# Editing a nanobody against a PepSY domain-containing protein

Target, a PepSY domain-containing protein from Roseobacteraceae: MSKLLLSTAAVLMLAAPAFAEDMKCNVPDQTTWMSQEDLTTMYVEQGYEVKNIKIDEGCYEIYGIDANGERVEIYVDPVTGIPVDAMSEESSDS

Starting nanobody, numbered sequentially rather than by an antibody scheme: QVQLVESGGGLVQAGGSLRLSCAASGSISNAYAMGWYRQAPGKQRELVAAINSRGGISYADSVKGRFTLSRDNAKNTVYLQMNSLKPEDTAVYYCNVMLRRQYWGQGTQVTVSS

Predicted complex (target, then binder):
């Protein structure tokens, strides 16, 4: 039944579990996540203008404007709000 | 301004335990999140364990069941209990606290010998 095969082919692409295994964040229990309200407050206090927050690749993804007026899209750990890419470069000693 | 000082690192044999401490010079009771990251030579720094203000805790898959994060807000201190240590846990461990901005400690070396 060719119609079934088309459905199976589409599911094959969607059922490719590698997408789930390759997620940037792997914290499926959302009860441990920071609320979007707290996340927004956290970033506004750092000087961001938060336009939207989405869930993508298991992370929160923040769309906004940074303190310099530049548009940003930031994937953050949903438990902590810390940018997933922030670890590649260190600030100087405090 | 907040300064973070890590302690408790050192040399330990595989299978052993260490307890890291991160003492903050100021109040961390208002932190959105706090925890530990590590960086091994030639690798990017990675999250090890962190806790948010709601008490939600995140662990790296490689340490789940072996490491335990805790905090004592009265002492402005974050702890990482590391059990069943492996050579691949060898790294510099950094404390992080997210208040109005991120604060990082200087790091403490953990070396696990086989």
């Amino acid at each position: 039944m060719s119609k079934l095969l088309l459905s199976t082919a589409a599911v094959l692409m969607l059922a490719a579990p590698a997408f789930a295994e390759d997620m940037k964040c792997n914290v499926p229990d959302q009860t441990t996540w920071m609320s979007q309200e707290d996340l927004t407050t956290m970033y506004v206090e750092q000087g961001y203008e938060v336009k939207n927050i989405k869930i993508d690749e298991g992370c929160y993804e923040i769309y906004g404007i940074d303190a310099n007026g530049e548009r940003v899209e930031i994937y953050v750990d949903p438990v902590t709000g810390i940018p997933v890419d922030a670890m590649s470069e260190e600030s100087s000693d405090s | 301004q907040v300064q973070l000082v890590e302690s408790g690192g050192g040399l330990v044999q595989a299978g052993g335990s260490l307890r890291l401490s991160c003492a903050a010079s100021g109040s961390i009771s208002n932190a959105y999140a706090m925890g530990w990251y590590r960086q091994a030579p030639g690798k990017q720094r990675e999250l090890v364990a962190a806790i948010n203000s709601r008490g939600g805790i995140s662990y790296a898959d490689s340490v789940k069941g072996r490491f335990t994060l805790s905090r004592d807000n009265a002492k402005n201190t974050v702890y990482l209990q590391m059990n069943s240590l492996k050579p691949e846990d060898t790294a510099v461990y950094y404390c992080n606290v997210m208040l109005r901005r991120q604060y990082w400690g200087q790091g403490t070396q953990v070396t696990v010998s086989s």

All structures and outcomes here come from computation, not measurement.

## 1. Positions 33, 98 and 102

Binder Ala33 rests on target Thr80, Met98 rests on target Met42, and Gln102 grazes target Ile82 and Pro83. With Ala33 to Gln, Met98 to Leu and Gln102 to Val, is the predicted complex more or less stable?

Much less stable. No reliable pose emerges, so contacts cannot explain why.

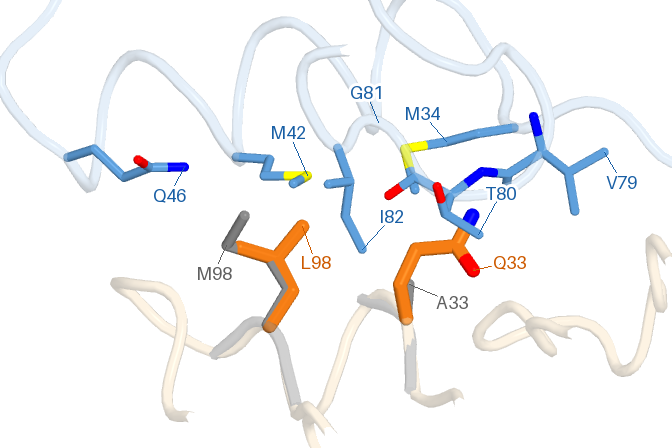
Ala33 to Gln and Met98 to Leu overlaid on the earlier pose near target Thr80 and Met42, with old side chains gray, new ones orange and target residues blue. Only one of the repeated predictions is pictured each time, with dashes for its possible hydrogen bonds; only those that persist from model to model count as bonds in the text.

## 2. Positions 32, 57 and 100

Binder Tyr32, in CDR1, lies against target Met42 and hydrogen-bonds to Glu45; binder Ile57 and Arg100 make only glancing contact. Is predicted binding worse or better with Tyr32 to His, Ile57 to Phe and Arg100 to Tyr?

Worse, and the pose is uncertain. The shorter histidine may not reach both of tyrosine's partners.

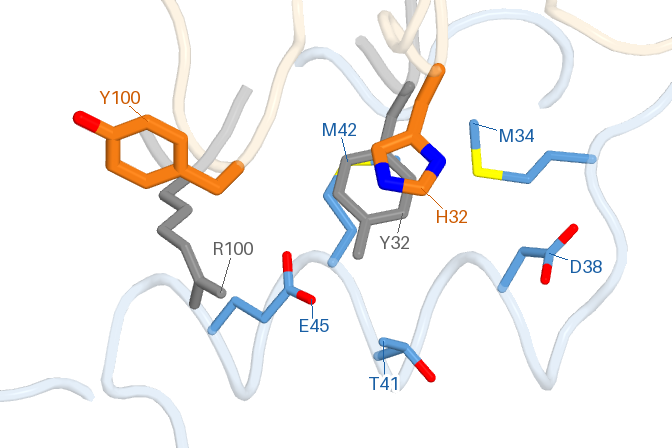
Tyr32 to His and Arg100 to Tyr, with target Met42 and Glu45.

## 3. Positions 52, 58 and 101

Binder Asn52 hydrogen-bonds to the backbone of target Thr32 and Val79, Ser58 leans on that valine, and Arg101 brushes target Gln46. Is modelled binding better after Asn52 to Arg, Ser58 to Ala and Arg101 to Glu, or not?

Not better; about unchanged. Arg52 keeps only the Thr32 bond, Ala58 loosens and Glu101 has no steady partner. The pose shifts, and a new bond from binder Tyr37 to target Asp77 may compensate.

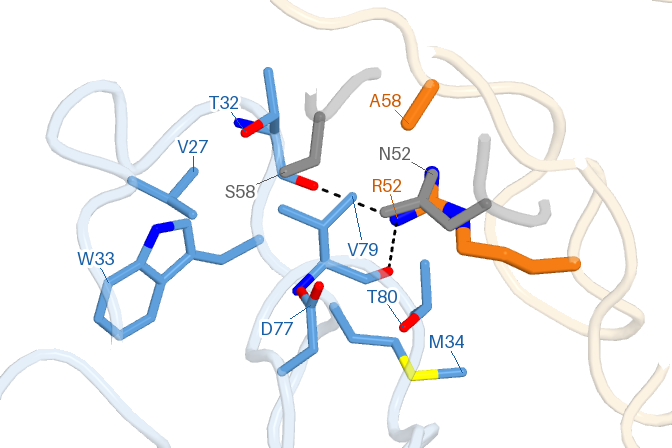
Asn52 to Arg and Ser58 to Ala, with target Thr32 and Val79.

## 4. Positions 32, 50 and 98

Binder Tyr32 and Met98 both contact target Met42, while binder Ala50 skims target Val79 and Thr80. Would Tyr32 to Asn, Ala50 to Arg and Met98 to Ser change predicted binding?

Yes, it is far weaker, with no dependable pose. Small polar side chains probably cover the greasy methionine poorly, though arginine could also crowd the interface.

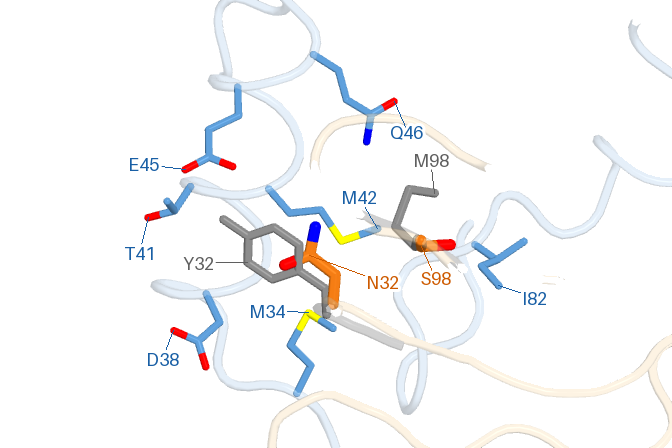
Tyr32 to Asn and Met98 to Ser overlaid on the earlier pose near target Met42.

## 5. Positions 50, 54 and 56

In CDR2, Arg54 hydrogen-bonds to target Trp33's backbone, while Ala50 and Gly56 sit lightly by target Val79. Do Ala50 to Tyr, Arg54 to Leu and Gly56 to Phe make the modelled complex more or less stable?

Much less stable. The mutant finds no convincing placement; one possibility is too little room for a ring at 50.

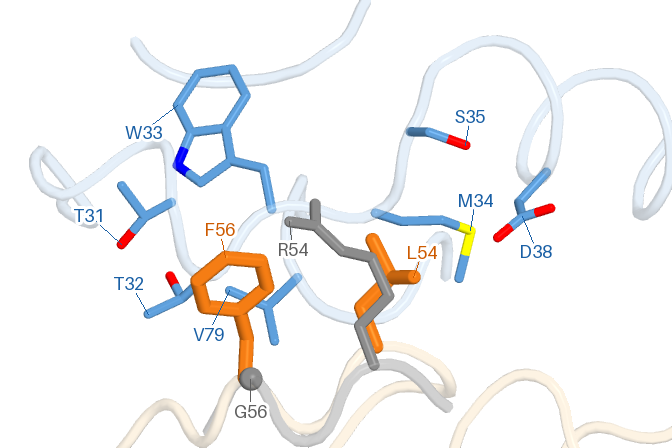
Arg54 to Leu and Gly56 to Phe overlaid on the earlier pose near target Thr32 and Trp33.

## 6. Positions 54, 98 and 102

Binder Arg54 bonds to target Trp33, Met98 meets target Met42, and Gln102 grazes target Pro83. Is predicted binding worse or better with Arg54 to His, Met98 to Leu and Gln102 to Met?

Far better, making this the best design so far. His54 has no steady contact, Leu98 packs against target Gln46, and Met102 against target Pro83. In the shifted pose, binder Ala33 moves onto target Ile82 and binder Tyr37 bonds to Pro83's backbone. Nonpolar packing here plausibly helps, but Leu98 also appeared in the first mutant, so context matters.

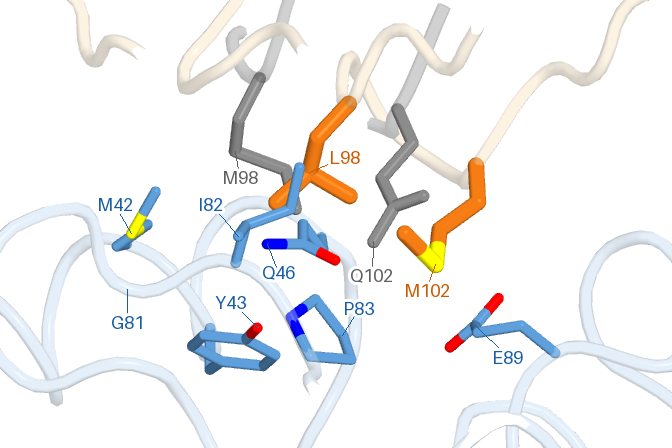
Met98 to Leu and Gln102 to Met, with target Gln46 and Pro83.

## 7. Positions 32 and 100

Binder Tyr32 now spans target Met42, Glu45 and Gln46, and binder Arg100 brushes the last two. Is computed binding better after Tyr32 to Thr and Arg100 to Lys, or not?

No, it is far worse. Thr32 reaches only target Met42, while Lys100 stays marginal. Losing tyrosine's broad contact and hydrogen bond is the likelier cause.

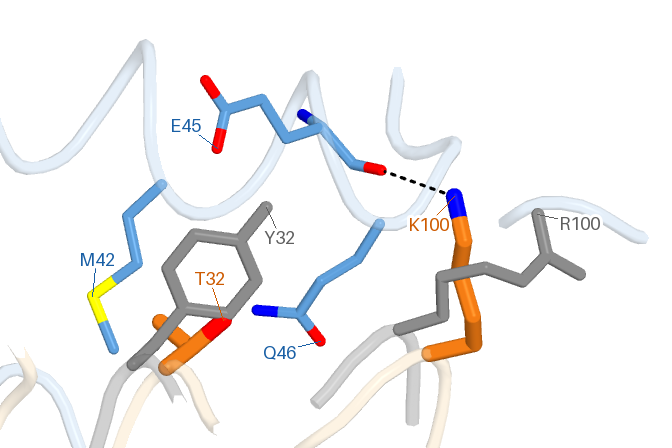
Tyr32 to Thr and Arg100 to Lys, with target Met42, Glu45 and Gln46.

## 8. Positions 52 and 98

Binder Asn52 bonds to target Val79's backbone, and Leu98 rests on target Gln46. Would Asn52 to Met and Leu98 to Ile alter predicted binding?

Yes, it weakens greatly, leaving no trustworthy pose. Methionine cannot donate that bond, and isoleucine branches nearer the backbone; either could matter.

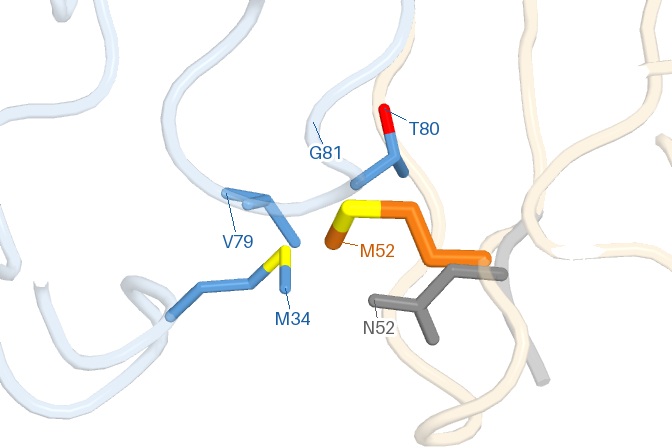
Asn52 to Met overlaid on the earlier pose near target Val79 and Thr80.

## 9. Positions 34 and 56

Binder Met34 skims target Ile82, and Gly56 skims target Val79 and Thr80. With Met34 to Ala and Gly56 to Tyr, is the predicted complex more or less stable?

More stable, and both edits carry forward. Ala34 has no steady contact, but Tyr56 lies against target Thr32, plausibly covering surface that glycine cannot. Binder Leu98 also gains target Met42, and binder Arg45 forms a backbone bond with target Ala86.

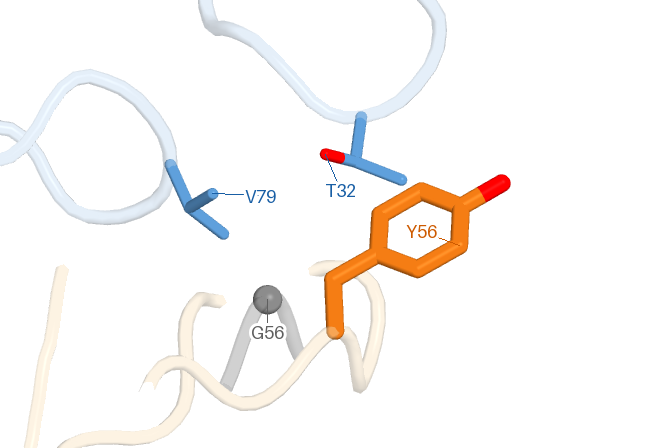
Gly56 to Tyr, with target Thr32 and Val79.

## 10. Positions 32 and 56

Binder Tyr32 holds target Met42 and Glu45, and binder Tyr56 covers target Thr32. Is modelled binding worse or better with Tyr32 to Gly and Tyr56 to His?

Worse. Both replacements make only faint contact, and the shifted pose loses the bond to target Ala86. The two large rings probably help seat the binder.

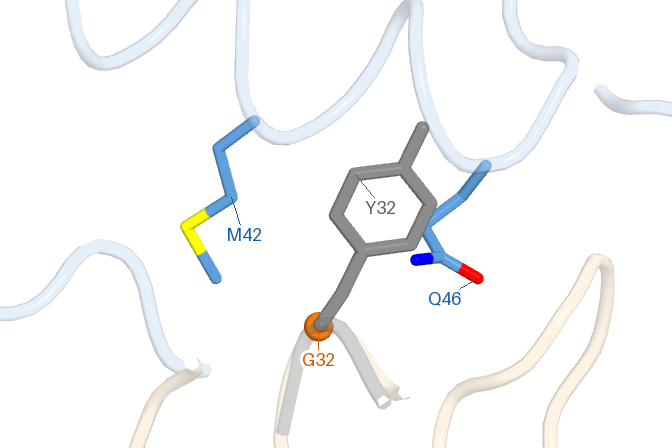
Tyr32 to Gly near target Met42 and Gln46, with the old binder overlaid on the new pose.

## 11. Positions 51, 56 and 58

Binder Ile51 grazes target Thr80, Tyr56 covers target Thr32, and Ser58 now hydrogen-bonds to target Asp77. Is predicted binding better after Ile51 to Leu, Tyr56 to Lys and Ser58 to Leu, or not?

No, much worse, without a reliable pose. Losing the ring and serine's bonding hydroxyl together may be responsible.

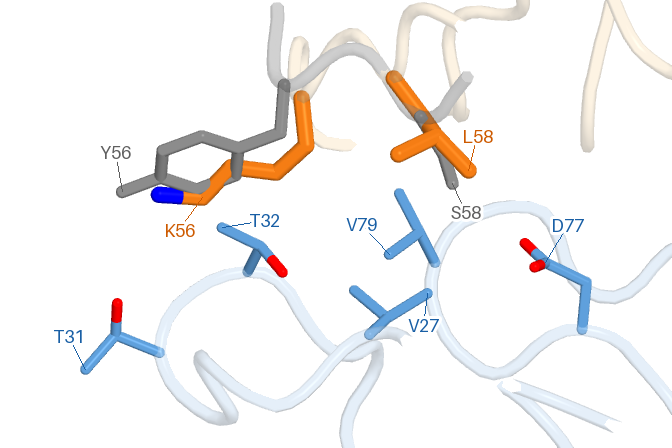
Ser58 to Leu and Tyr56 to Lys, with target Asp77 and Thr32.

## 12. Positions 56 and 96

Binder Tyr56 meets target Thr32, while Asn96 in CDR3 brushes target Ile82. Would Tyr56 to Phe and Asn96 to Leu change computed binding?

Essentially no, so neither is adopted. Phe56 keeps the contact, suggesting the hydroxyl is dispensable. Leu96 packs against target Ile82 without a net gain.

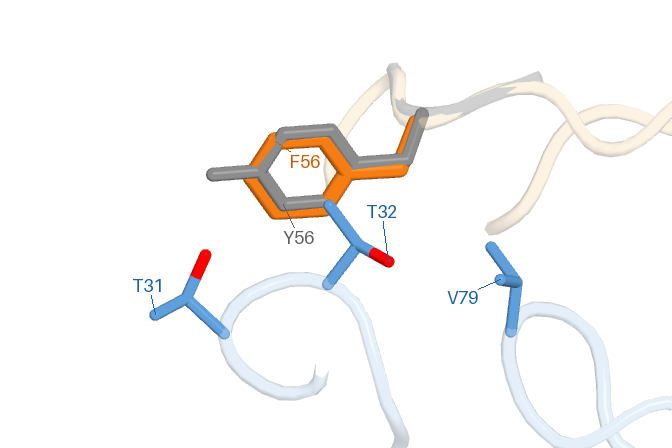
Tyr56 to Phe, with target Thr32 and Val79.

## 13. Positions 32 and 56

Binder Tyr32 bonds to target Glu45, and binder Tyr56 rests on target Thr32. Do Tyr32 to Asn and Tyr56 to His make the predicted complex more or less stable?

Much less stable. Asn32 retains target Met42 but loses Glu45, apparently too short to reach, and His56 hardly makes contact. The contacts leave unexplained why this fares worse than the glycine version.

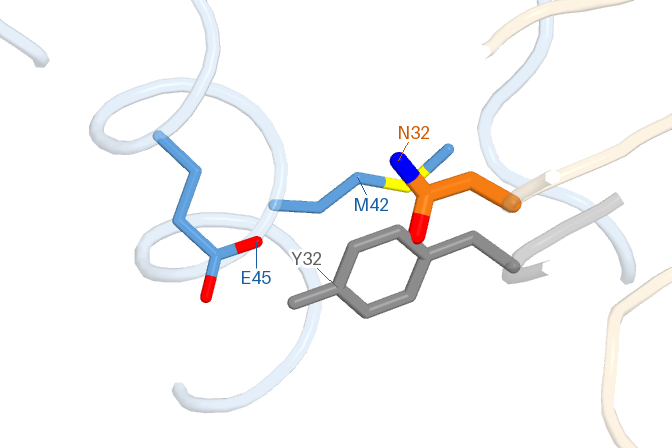
Tyr32 to Asn, with target Met42 and Glu45.

## 14. Positions 58 and 98

Binder Ser58 bonds to target Asp77 beside Val79, and binder Leu98 nestles among target Met42, Gln46 and Ile82. Is predicted binding worse or better with Ser58 to Lys and Leu98 to Met?

Far worse, with no settled pose. Lysine complements aspartate's charge but may be too long here, and methionine may fit less snugly than leucine.

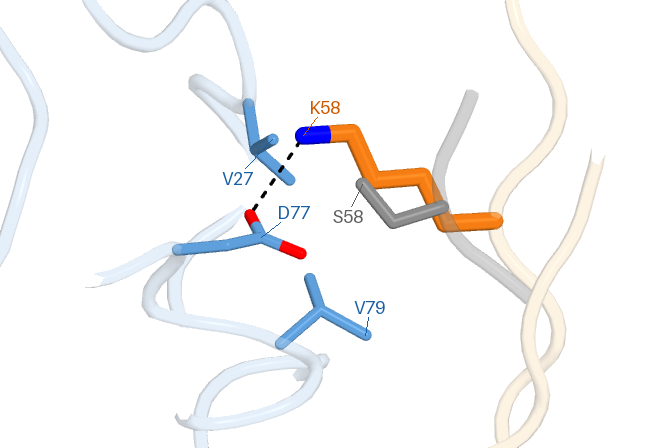
Ser58 to Lys, with target Asp77 and Val79.

## 15. Positions 32, 52 and 56

Binder Tyr32 bonds to target Glu45, Asn52 bonds to target Val79, and Tyr56 covers target Thr32. Is modelled binding better after Tyr32 to Phe, Asn52 to Thr and Tyr56 to Phe, or not?

No, it is far worse, and the placement is uncertain. Phe56 was tolerated earlier, so suspicion falls on the two altered hydrogen-bond donors.

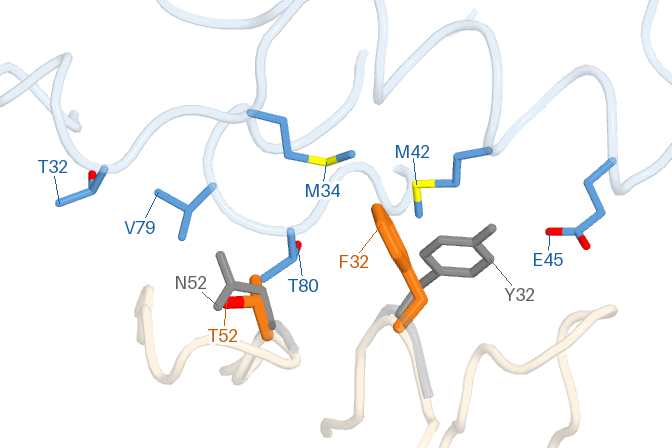
Tyr32 to Phe and Asn52 to Thr overlaid on the earlier pose near target Glu45 and Val79.

## 16. Positions 54, 56 and 102

Binder His54 has no steady partner, Tyr56 covers target Thr32, and Met102 touches target Pro83. Would His54 to Glu, Tyr56 to Phe and Met102 to His alter predicted binding?

Yes, it strengthens, giving a new best design so far. Glu54 remains unengaged, Phe56 keeps its contact, and His102 packs against target Ile82 and Met87. That ring's contact with two nonpolar side chains may explain the gain, though it is never tested alone.

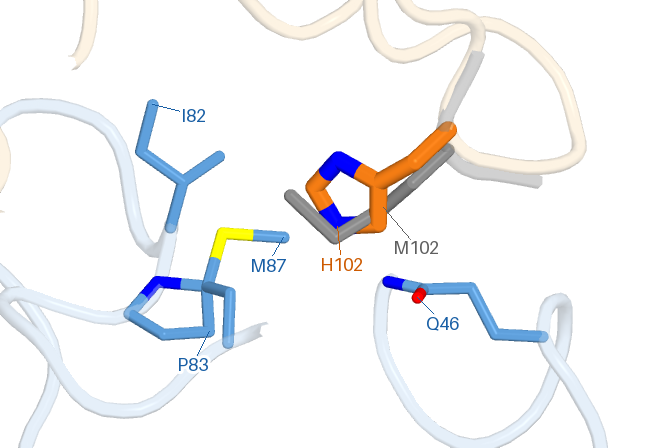
Met102 to His, with target Ile82, Pro83 and Met87.

## 17. Positions 50, 52 and 57

Binder Ala50 and Asn52 rest on target Thr80, Asn52 also bonds to target Val79, and binder Ile57 grazes that valine. With Ala50 to Val, Asn52 to Asp and Ile57 to Leu, is the computed complex more or less stable?

Much less stable, in a different pose. Val50 keeps its contact, Leu57 loses touch and Asp52 merely brushes target Ile82. Aspartate cannot donate to a backbone carbonyl, a plausible cause.

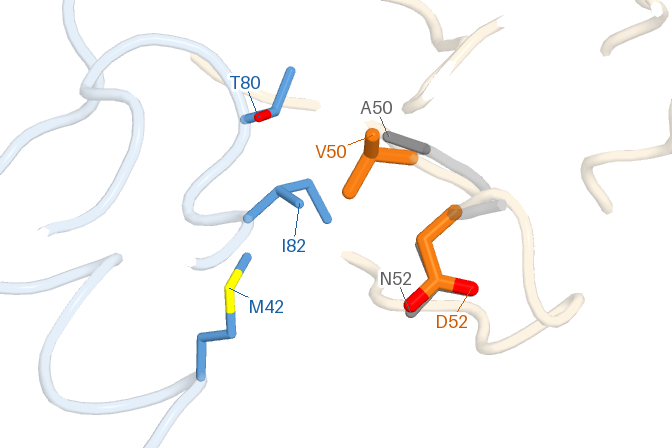
Asn52 to Asp and Ala50 to Val near target Thr80 and Ile82, with the old binder overlaid on the new pose.

## 18. Positions 51, 56 and 98

Binder Ile51 skims target Thr80, Phe56 covers target Thr32, and Leu98 meets target Met42, Gln46 and Ile82. Is predicted binding worse or better with Ile51 to Arg, Phe56 to Tyr and Leu98 to Met?

Far worse. Arg51 has no steady contact, Tyr56 slips off target Thr32, and Met98 loses target Ile82. Since Tyr56 served earlier, arginine may be disturbing the loop, or methionine fitting poorly.

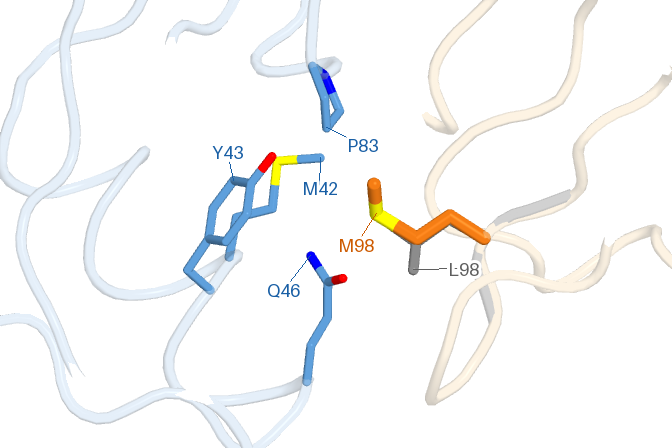
Leu98 to Met near target Met42 and Gln46, with the old binder overlaid on the new pose.

## What does this target want from a binder?

The best design overall is mutant 16, predicted to bind far better than the start: QVQLVESGGGLVQAGGSLRLSCAASGSISNAYAAGWYRQAPGKQRELVAAINSEGFISYADSVKGRFTLSRDNAKNTVYLQMNSLKPEDTAVYYCNVLLRRHYWGQGTQVTVSS

It carries Met34 to Ala, Arg54 to Glu, Gly56 to Phe, Met98 to Leu and Gln102 to His.

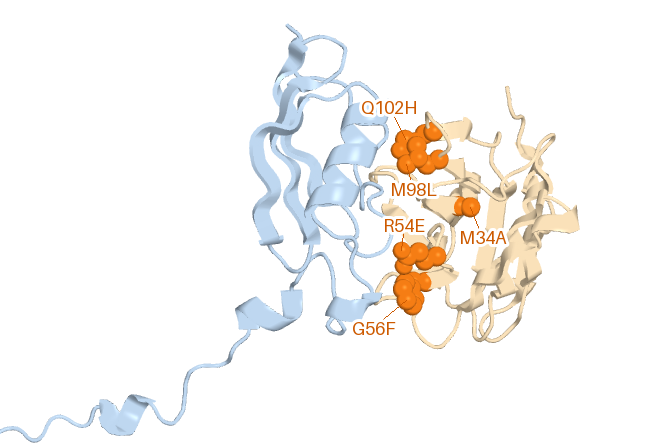
The final complex, with the target pale blue, the binder pale orange and changed side chains as orange spheres.

At the target's helix, the predictions favor binder Tyr32 reaching Met42 and Glu45, a compact nonpolar Leu98 against Met42 and Gln46, and Arg100 forming a salt bridge with Glu45. The target's nonpolar loop residues Ile82 to Met87 suit binder His102 and the unedited framework residues Tyr37, Leu47 and Trp104.

In CDR2, they favor Phe or Tyr at 56 over target Thr32, a hydrogen-bond donor at 52 for the target backbone, and a small Ser58 beside target Asp77. Position 54 needs no direct contact.

They disfavor replacing binder Tyr32 or Leu98, enlarging Ala50 or Ser58, and changing Ile51. Because edits always came in groups, each of these preferences is an inference.